Engineer: The target is a HicB family protein from Bacillota: MISSLMEYNGYHAKVEFDQEDQIFIGLVLGINDSLNFHGESVKELTQSMHDCIDNYFDYCKKIGKEPERDFHKA

The starting nanobody, numbered sequentially along its chain, is: ELQLVESGGGLVQAGGSLTVSCAASGETGFIVRMGWSRQAPGKERELVAVISLKGRTDYADTVKGRFTISRDNAKNTLYLQMNSLKPEDTAMYYCAAVNNASDDFDYWGQGTQVTVSG

Folding the sequences together gives this model.
């Protein structure tokens, strides 16, 4: 099986296909906070992942929360 | 976390119309799929309508042609327009949502009561 995990900034996401809307859904793994993103192409999905995680960091900074991290990331 | 709050329920006469709404709030990304379920006393919960991120809809046969589901993605708000209401539509109406590709809903509201008299 070829891995469907995406990686950015130490986070990993699995990718699912939503057949109803014909879009890819990315779900960040290994954390309790709920982070998802979507796209209709690999390029769009990749950009969405980067934006999602960058925005998560900005949000955490604003509220004084330490961003959660996957225990198994490098 | 994602919270769903329904509103707009009430008492309406048979043949009448009513719109119920569901506001989604909390820390989350986007909502992939939203829907309405209902439960009348002594009956099983029934899935009424679902709507996808891009607006694709599906309805229970019991409400097809009378109910319309819609969503406003910018406001994270879900609506159910109910026309030609019947006494058997009397139920607690629950908003539901999921943020992945699952067919199952993970988040539920507390419900809003719709009572159809006459």
């Amino acid at each position: 099986m070829i891995s469907s995990l995406m990686e950015y900034n130490g986070y990993h996401a699995k990718v699912e296909f939503d057949q109803e809307d014909q879009i890819f859904i990315g779900l960040v793994l290994g954390i309790n906070d709920s982070l998802n993103f979507h796209g209709e192409s690999v390029k769009e999905l990749t950009q969405s992942m980067h934006d999602c995680i960058d925005n998560y960091f900005d949000y955490c900074k604003k509220i004084g929360k330490e961003p959660e991290r996957d225990f198994h990331k490098a | 976390e994602l919270q769903l709050v329904e509103s707009g329920g009430g008492l309406v006469q048979a043949g009448g119309s009513l719109t119920v709404s569901c506001a989604a709030s909390g820390e989350t990304g986007f909502i992939v799929r939203m829907g309405w379920s209902r439960q009348a006393p002594g009956k099983e919960r029934e899935l009424v309508a679902v709507i996808s991120l891009k607006g694709r809809t599906d309805y229970a046969d019991t409400v097809k042609g009378r109910f319309t589901i819609s969503r406003d993605n910018a406001k994270n708000t879900l609506y159910l327009q109910m026309n030609s209401l019947k006494p058997e539509d009397t139920a607690m109406y629950y908003c539901a949502a999921v943020n992945n590709a699952s067919d199952d809903f993970d988040y539920w509201g507390q419900g809003t009561q719709v009572t159809v008299s006459g």

Analyst: All structures and binding outcomes here are computational estimates, and none has been measured.

Engineer: What does Lys54His do in the binder's CDR2?

Analyst: Lys54 forms a salt bridge with target Glu40 and lies against target Asp21, hydrogen-bonding to it through the backbone. The swap scores far below the start. No reliable pose emerges, but histidine, shorter and mostly uncharged, probably serves this acidic patch poorly.

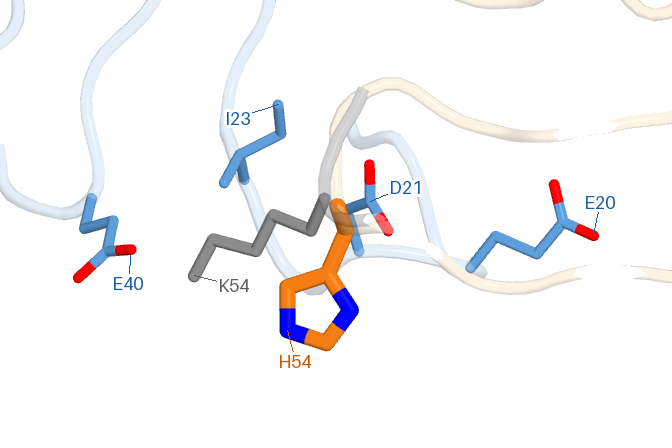
Lys54His overlaid on the earlier pose near target Asp21 and Glu40, with the old side chain gray, the new one orange and target residues blue. In every panel, a dashed line is a polar contact in that particular model; the text follows the consensus of the predictions, so the two can differ.

Engineer: How about Phe30Gly in CDR1 with Asn99Asp in CDR3?

Analyst: Phe30 rests against target Ile25, Asn36, Phe37 and His38, while Asn99 hydrogen-bonds to target Ser34 and, through its backbone, Asn36. Predicted affinity decreases sharply from the start, and the binder's placement is uncertain. Losing the ring, adding negative charge or both could be responsible.

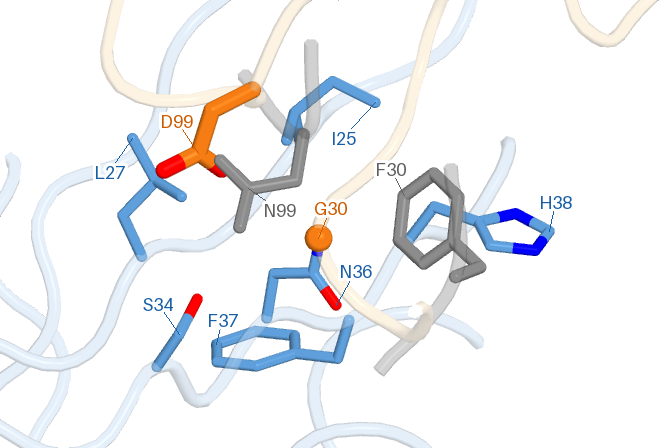
Phe30Gly and Asn99Asp overlaid on the earlier pose near target Ile25, Ser34, Asn36 and His38.

Engineer: And Asp58Arg with Asn99Arg?

Analyst: Asp58, in CDR2, has no stable target partner, and Asn99 bonds to target Ser34 and Asn36. The pair is far inferior to the start by the score. With no dependable pose, neither swap can be singled out.

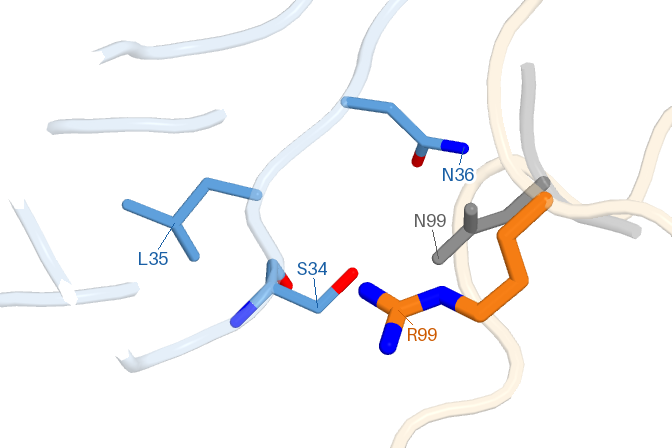
Asn99Arg overlaid on the earlier pose near target Ser34, Leu35 and Asn36.

Engineer: What about Asn99Arg alone?

Analyst: Replacing only that partner of target Ser34 and Asn36 also scores far below the start. The pose is again unresolved; perhaps the long arginine cannot settle into this version of the interface.

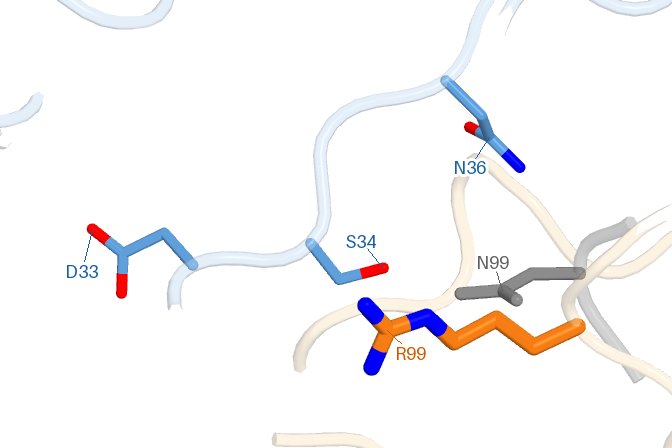
Asn99Arg overlaid on the earlier pose near target Asp33, Ser34 and Asn36.

Engineer: How does Phe30Val fare?

Analyst: The binder's ring spans target Ile25, Asn36, Phe37 and His38. Its replacement is predicted to be deleterious. Valine keeps the backbone hydrogen bond to target Asn36 but nestles only against His38, suggesting that it covers too little of this strand surface.

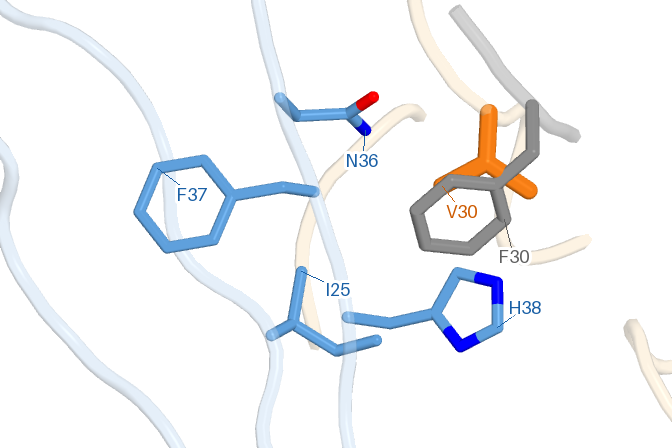
Phe30Val beside target Ile25, Asn36, Phe37 and His38.

Engineer: What happens with Arg33Glu in CDR1?

Analyst: Arg33 makes a salt bridge with target Asp18. Predicted affinity decreases greatly against the start. There is no trustworthy pose, but reversing the charge likely turns attraction into repulsion.

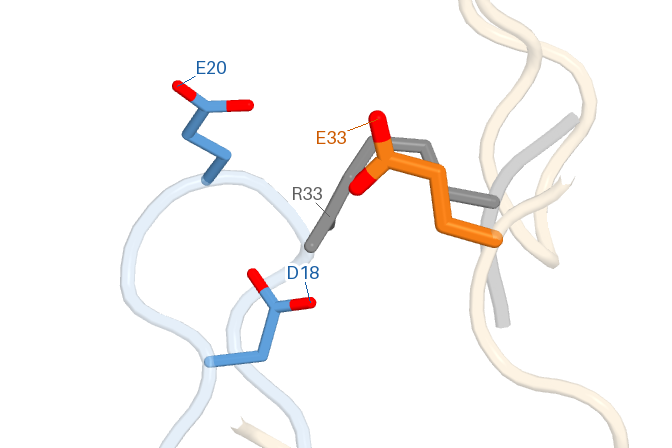
Arg33Glu beside target Asp18 and Glu20.

Engineer: And Asn99His?

Analyst: Asn99 supplies the hydrogen bonds to target Ser34 and Asn36. This design scores far below the start, which remains the best design so far. Its placement is unclear, though a rigid ring may fail to reproduce asparagine's bonding geometry.

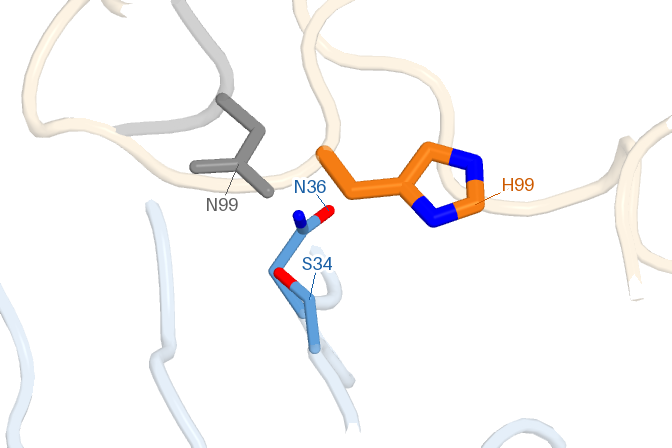
Asn99His beside target Ser34 and Asn36.

Engineer: What about Asp58Arg with Asn100Arg?

Analyst: Asp58 lacks a lasting contact, and Asn100, in CDR3, leans on target Leu27. The pair is superior by the score, so both swaps carry forward. Arg58 gains a salt bridge with target Glu20, while Arg100 only grazes target Glu16 and Ile25. Added positive charge plausibly suits this acidic face, though neither swap is tested alone.

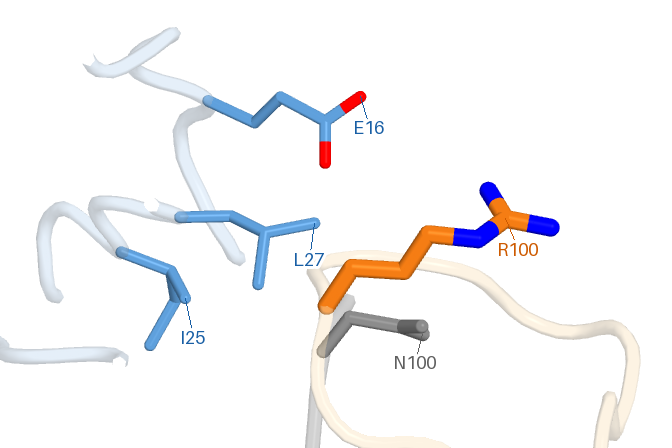
Asn100Arg beside target Glu16, Ile25 and Leu27.

Engineer: From there, what do Ser52Asn and Asn99Glu do?

Analyst: Ser52, in CDR2, touches target Glu20 and hydrogen-bonds to Asp21; Asn99 still bonds to target Ser34 and Asn36. The design falls far below the best design so far by the score, and its pose is unsettled. Asparagine might crowd a snug site, or glutamate might be repelled by the target's acidic groups.

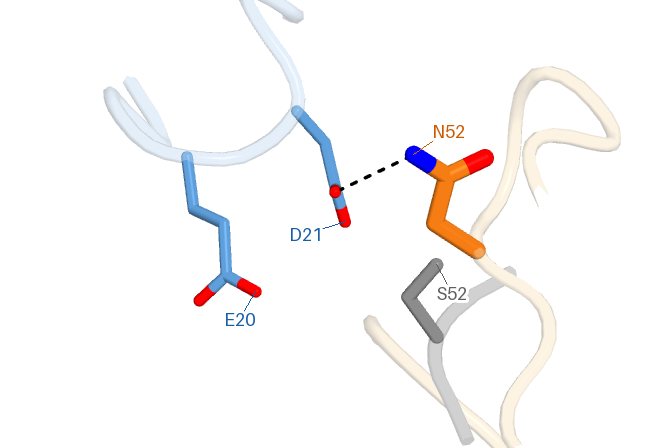
Ser52Asn beside target Glu20 and Asp21.

Engineer: How about Ala101Phe in CDR3?

Analyst: Ala101 sits against target Glu16, Asp18 and Ile25, with its backbone hydrogen-bonded to Glu16. The swap is predicted to be strongly deleterious. No clear pose results; the ring may be hard to accommodate with the loops as they sit in this design.

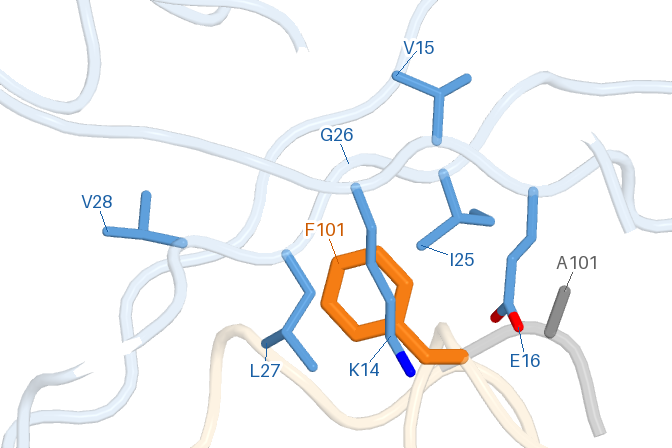
Ala101Phe overlaid on the earlier pose near target Glu16, Ile25 and Leu27.

Engineer: And Val32His with Ala101Glu?

Analyst: Val32, in CDR1, touches target Ile25, and Ala101 meets target Glu16, Asp18 and Ile25. This scores below the best design so far. His32 keeps the Ile25 contact and hydrogen-bonds to target Asp18, but Glu101 loses the backbone bond and brings its negative charge near that same aspartate. Binder Ser52 also parts from target Glu20. Repulsion and lost contacts may outweigh the new bond.

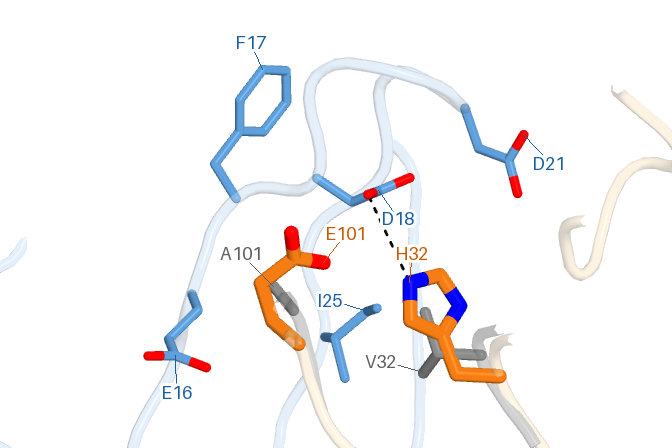
Val32His and Ala101Glu beside target Glu16, Asp18 and Ile25.

Engineer: What do Glu27Tyr and Thr28Val do in CDR1?

Analyst: Glu27 forms a salt bridge with target Lys65 but lies near the like-charged target Asp33. Thr28 hydrogen-bonds to the backbone of target Ser34. Predicted affinity increases, and both swaps are kept. Tyr27 rests on target Ser34, while Val28 pairs backbone to backbone with target Ser34 and Asn36 and tucks against Leu35, Asn55, Tyr56 and Tyr59. Relieved repulsion and a nonpolar fit between the target's loop and helix could both contribute.

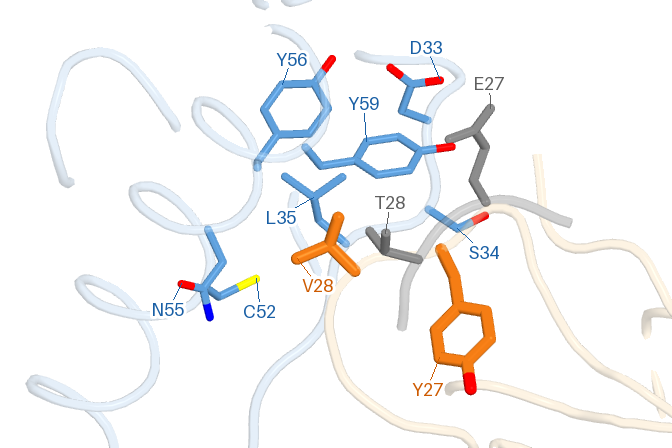
Glu27Tyr and Thr28Val beside target Asp33, Ser34, Leu35, Tyr56 and Tyr59.

Engineer: How about Gly29Gln with Ala101Tyr?

Analyst: Gly29 just brushes target Asn36, and Ala101 contacts target Glu16 and Asp18. Together the swaps are predicted to be neutral, and neither is kept. Gln29 reaches target Leu35 and Cys52 and bonds to the Asn36 backbone; Tyr101 meets target Met1, Glu16, Asp18 and Ile25. So a ring can fit at 101 in this setting. However, that position's backbone bond disappears, and binder Val28 loses its links to target Ser34 and Leu35, possibly offsetting the gains.

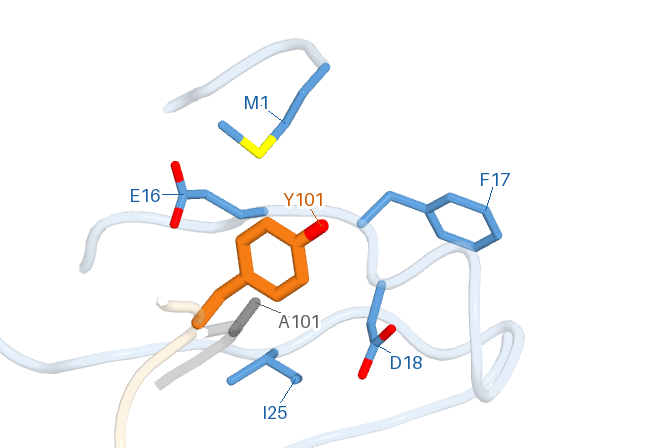
Ala101Tyr beside target Met1, Glu16, Asp18 and Ile25.

Engineer: And Asn99His with Tyr107Ser, both in CDR3?

Analyst: Asn99 now has just its backbone bond to target Asn36, and Tyr107 skims target Ser34. By the score, the pair is inferior to the best design so far. His99 touches target Ser34 without the Asn36 bond, Ser107 has no stable partner, and binder Val28 loses target Asn55. The missing hydrogen bond is one plausible cause.

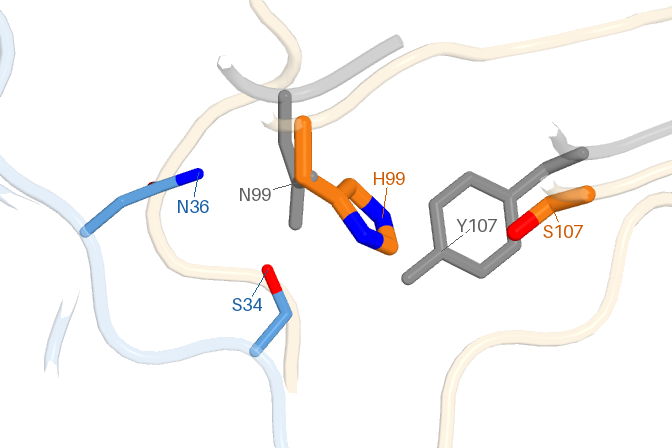
Asn99His and Tyr107Ser beside target Ser34 and Asn36.

Engineer: What about Tyr107Gln by itself?

Analyst: Tyr107 has only that glancing contact with target Ser34. Predicted affinity is essentially unchanged, and tyrosine stays. Gln107 makes no persistent contact, suggesting a peripheral position. Elsewhere, binder Arg100 gains a salt bridge with target Glu16, while binder Val28 loses its backbone pairing.

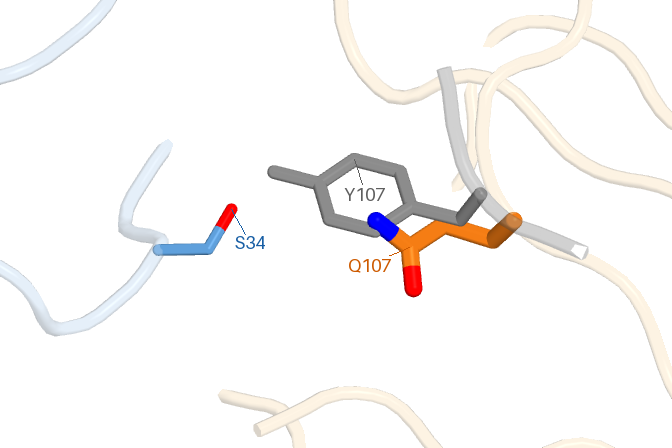
Tyr107Gln beside target Ser34.

Engineer: What does Asn99Arg do on the best design so far?

Analyst: Asn99 holds target Asn36 through its backbone. Here the swap scores above the best design so far and carries forward. Arg99 retains that bond and adds hydrogen bonds to target Asn36 and Ser34, including the serine's backbone, although binder Tyr27 loses its contact there. The same swap is predicted to be strongly deleterious in the starting design, so the changes at binder positions 27, 28, 58 and 100 may position the loops to accept it. Which of them matter is unresolved.

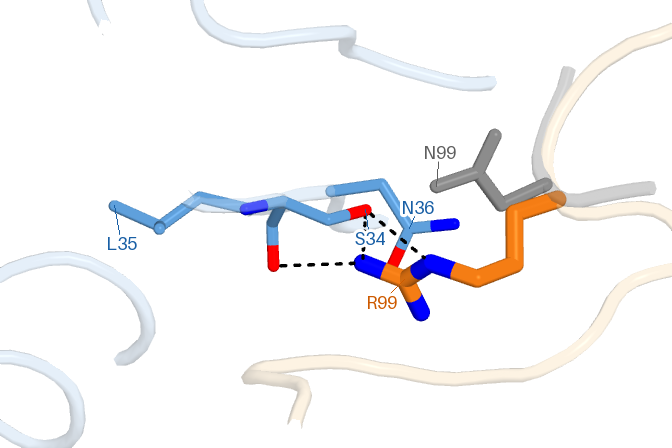
Asn99Arg beside target Ser34, Leu35 and Asn36.

Engineer: And Val28Ile with Phe30Val?

Analyst: Val28 pairs with the target backbone and touches target Leu35 and Tyr56; Phe30 covers target Ile25 and Asn36 through His38. The design scores about level with the best design so far and is not kept. Ile28 adds target Tyr59, while Val30 retains only target His38 and the backbone bond to Asn36. Binder Arg100 also gains a salt bridge with target Glu16, so new contacts may compensate for the lost ring.

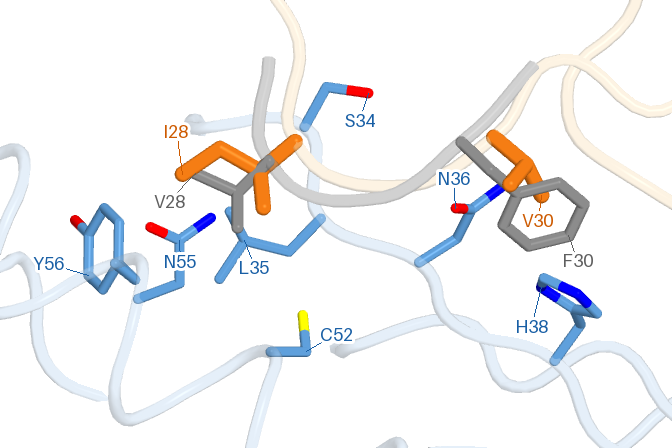
Val28Ile and Phe30Val beside target Leu35, Asn36, His38 and Tyr56.

Engineer: Which design is best overall?

Analyst: The one carrying Glu27Tyr, Thr28Val, Asp58Arg, Asn99Arg and Asn100Arg scores far above the start and has a confidently modelled interface. Its sequence is: ELQLVESGGGLVQAGGSLTVSCAASGYVGFIVRMGWSRQAPGKERELVAVISLKGRTRYADTVKGRFTISRDNAKNTLYLQMNSLKPEDTAMYYCAAVRRASDDFDYWGQGTQVTVSG

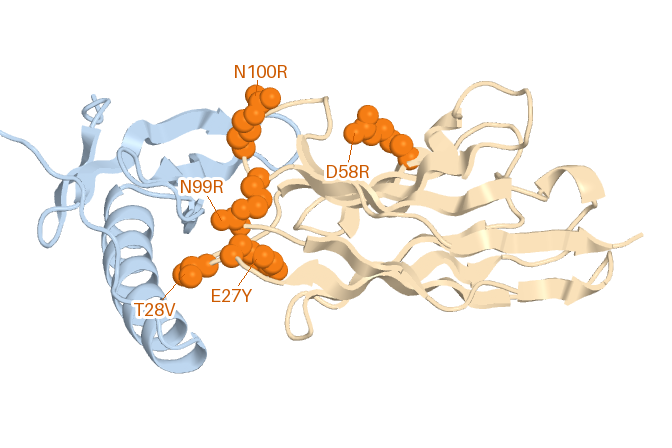
The final complex, with the target pale blue, the binder pale orange and side chains that differ from the start as orange spheres.

Engineer: What does this target want from a binder?

Analyst: The predictions favor positive side chains at binder positions 33, 54, 56 and 58, facing target Asp18, Glu20, Asp21 and Glu40, with the binder's small Ser52 hydrogen-bonding among them. In CDR1, they favor a branched nonpolar residue at 28 against target Leu35 and Tyr56, and phenylalanine at 30 across the target's strands. In CDR3, they favor alanine at 101, preserving the backbone bond to target Glu16, and hydrogen bonding from 99 to target Ser34 and Asn36. Arginine does best at 99, but only alongside the other retained swaps.

They disfavor acidic residues facing the acidic patch, histidine at binder positions 54 or 99, and shrinking 30 or enlarging 101 without compensating changes.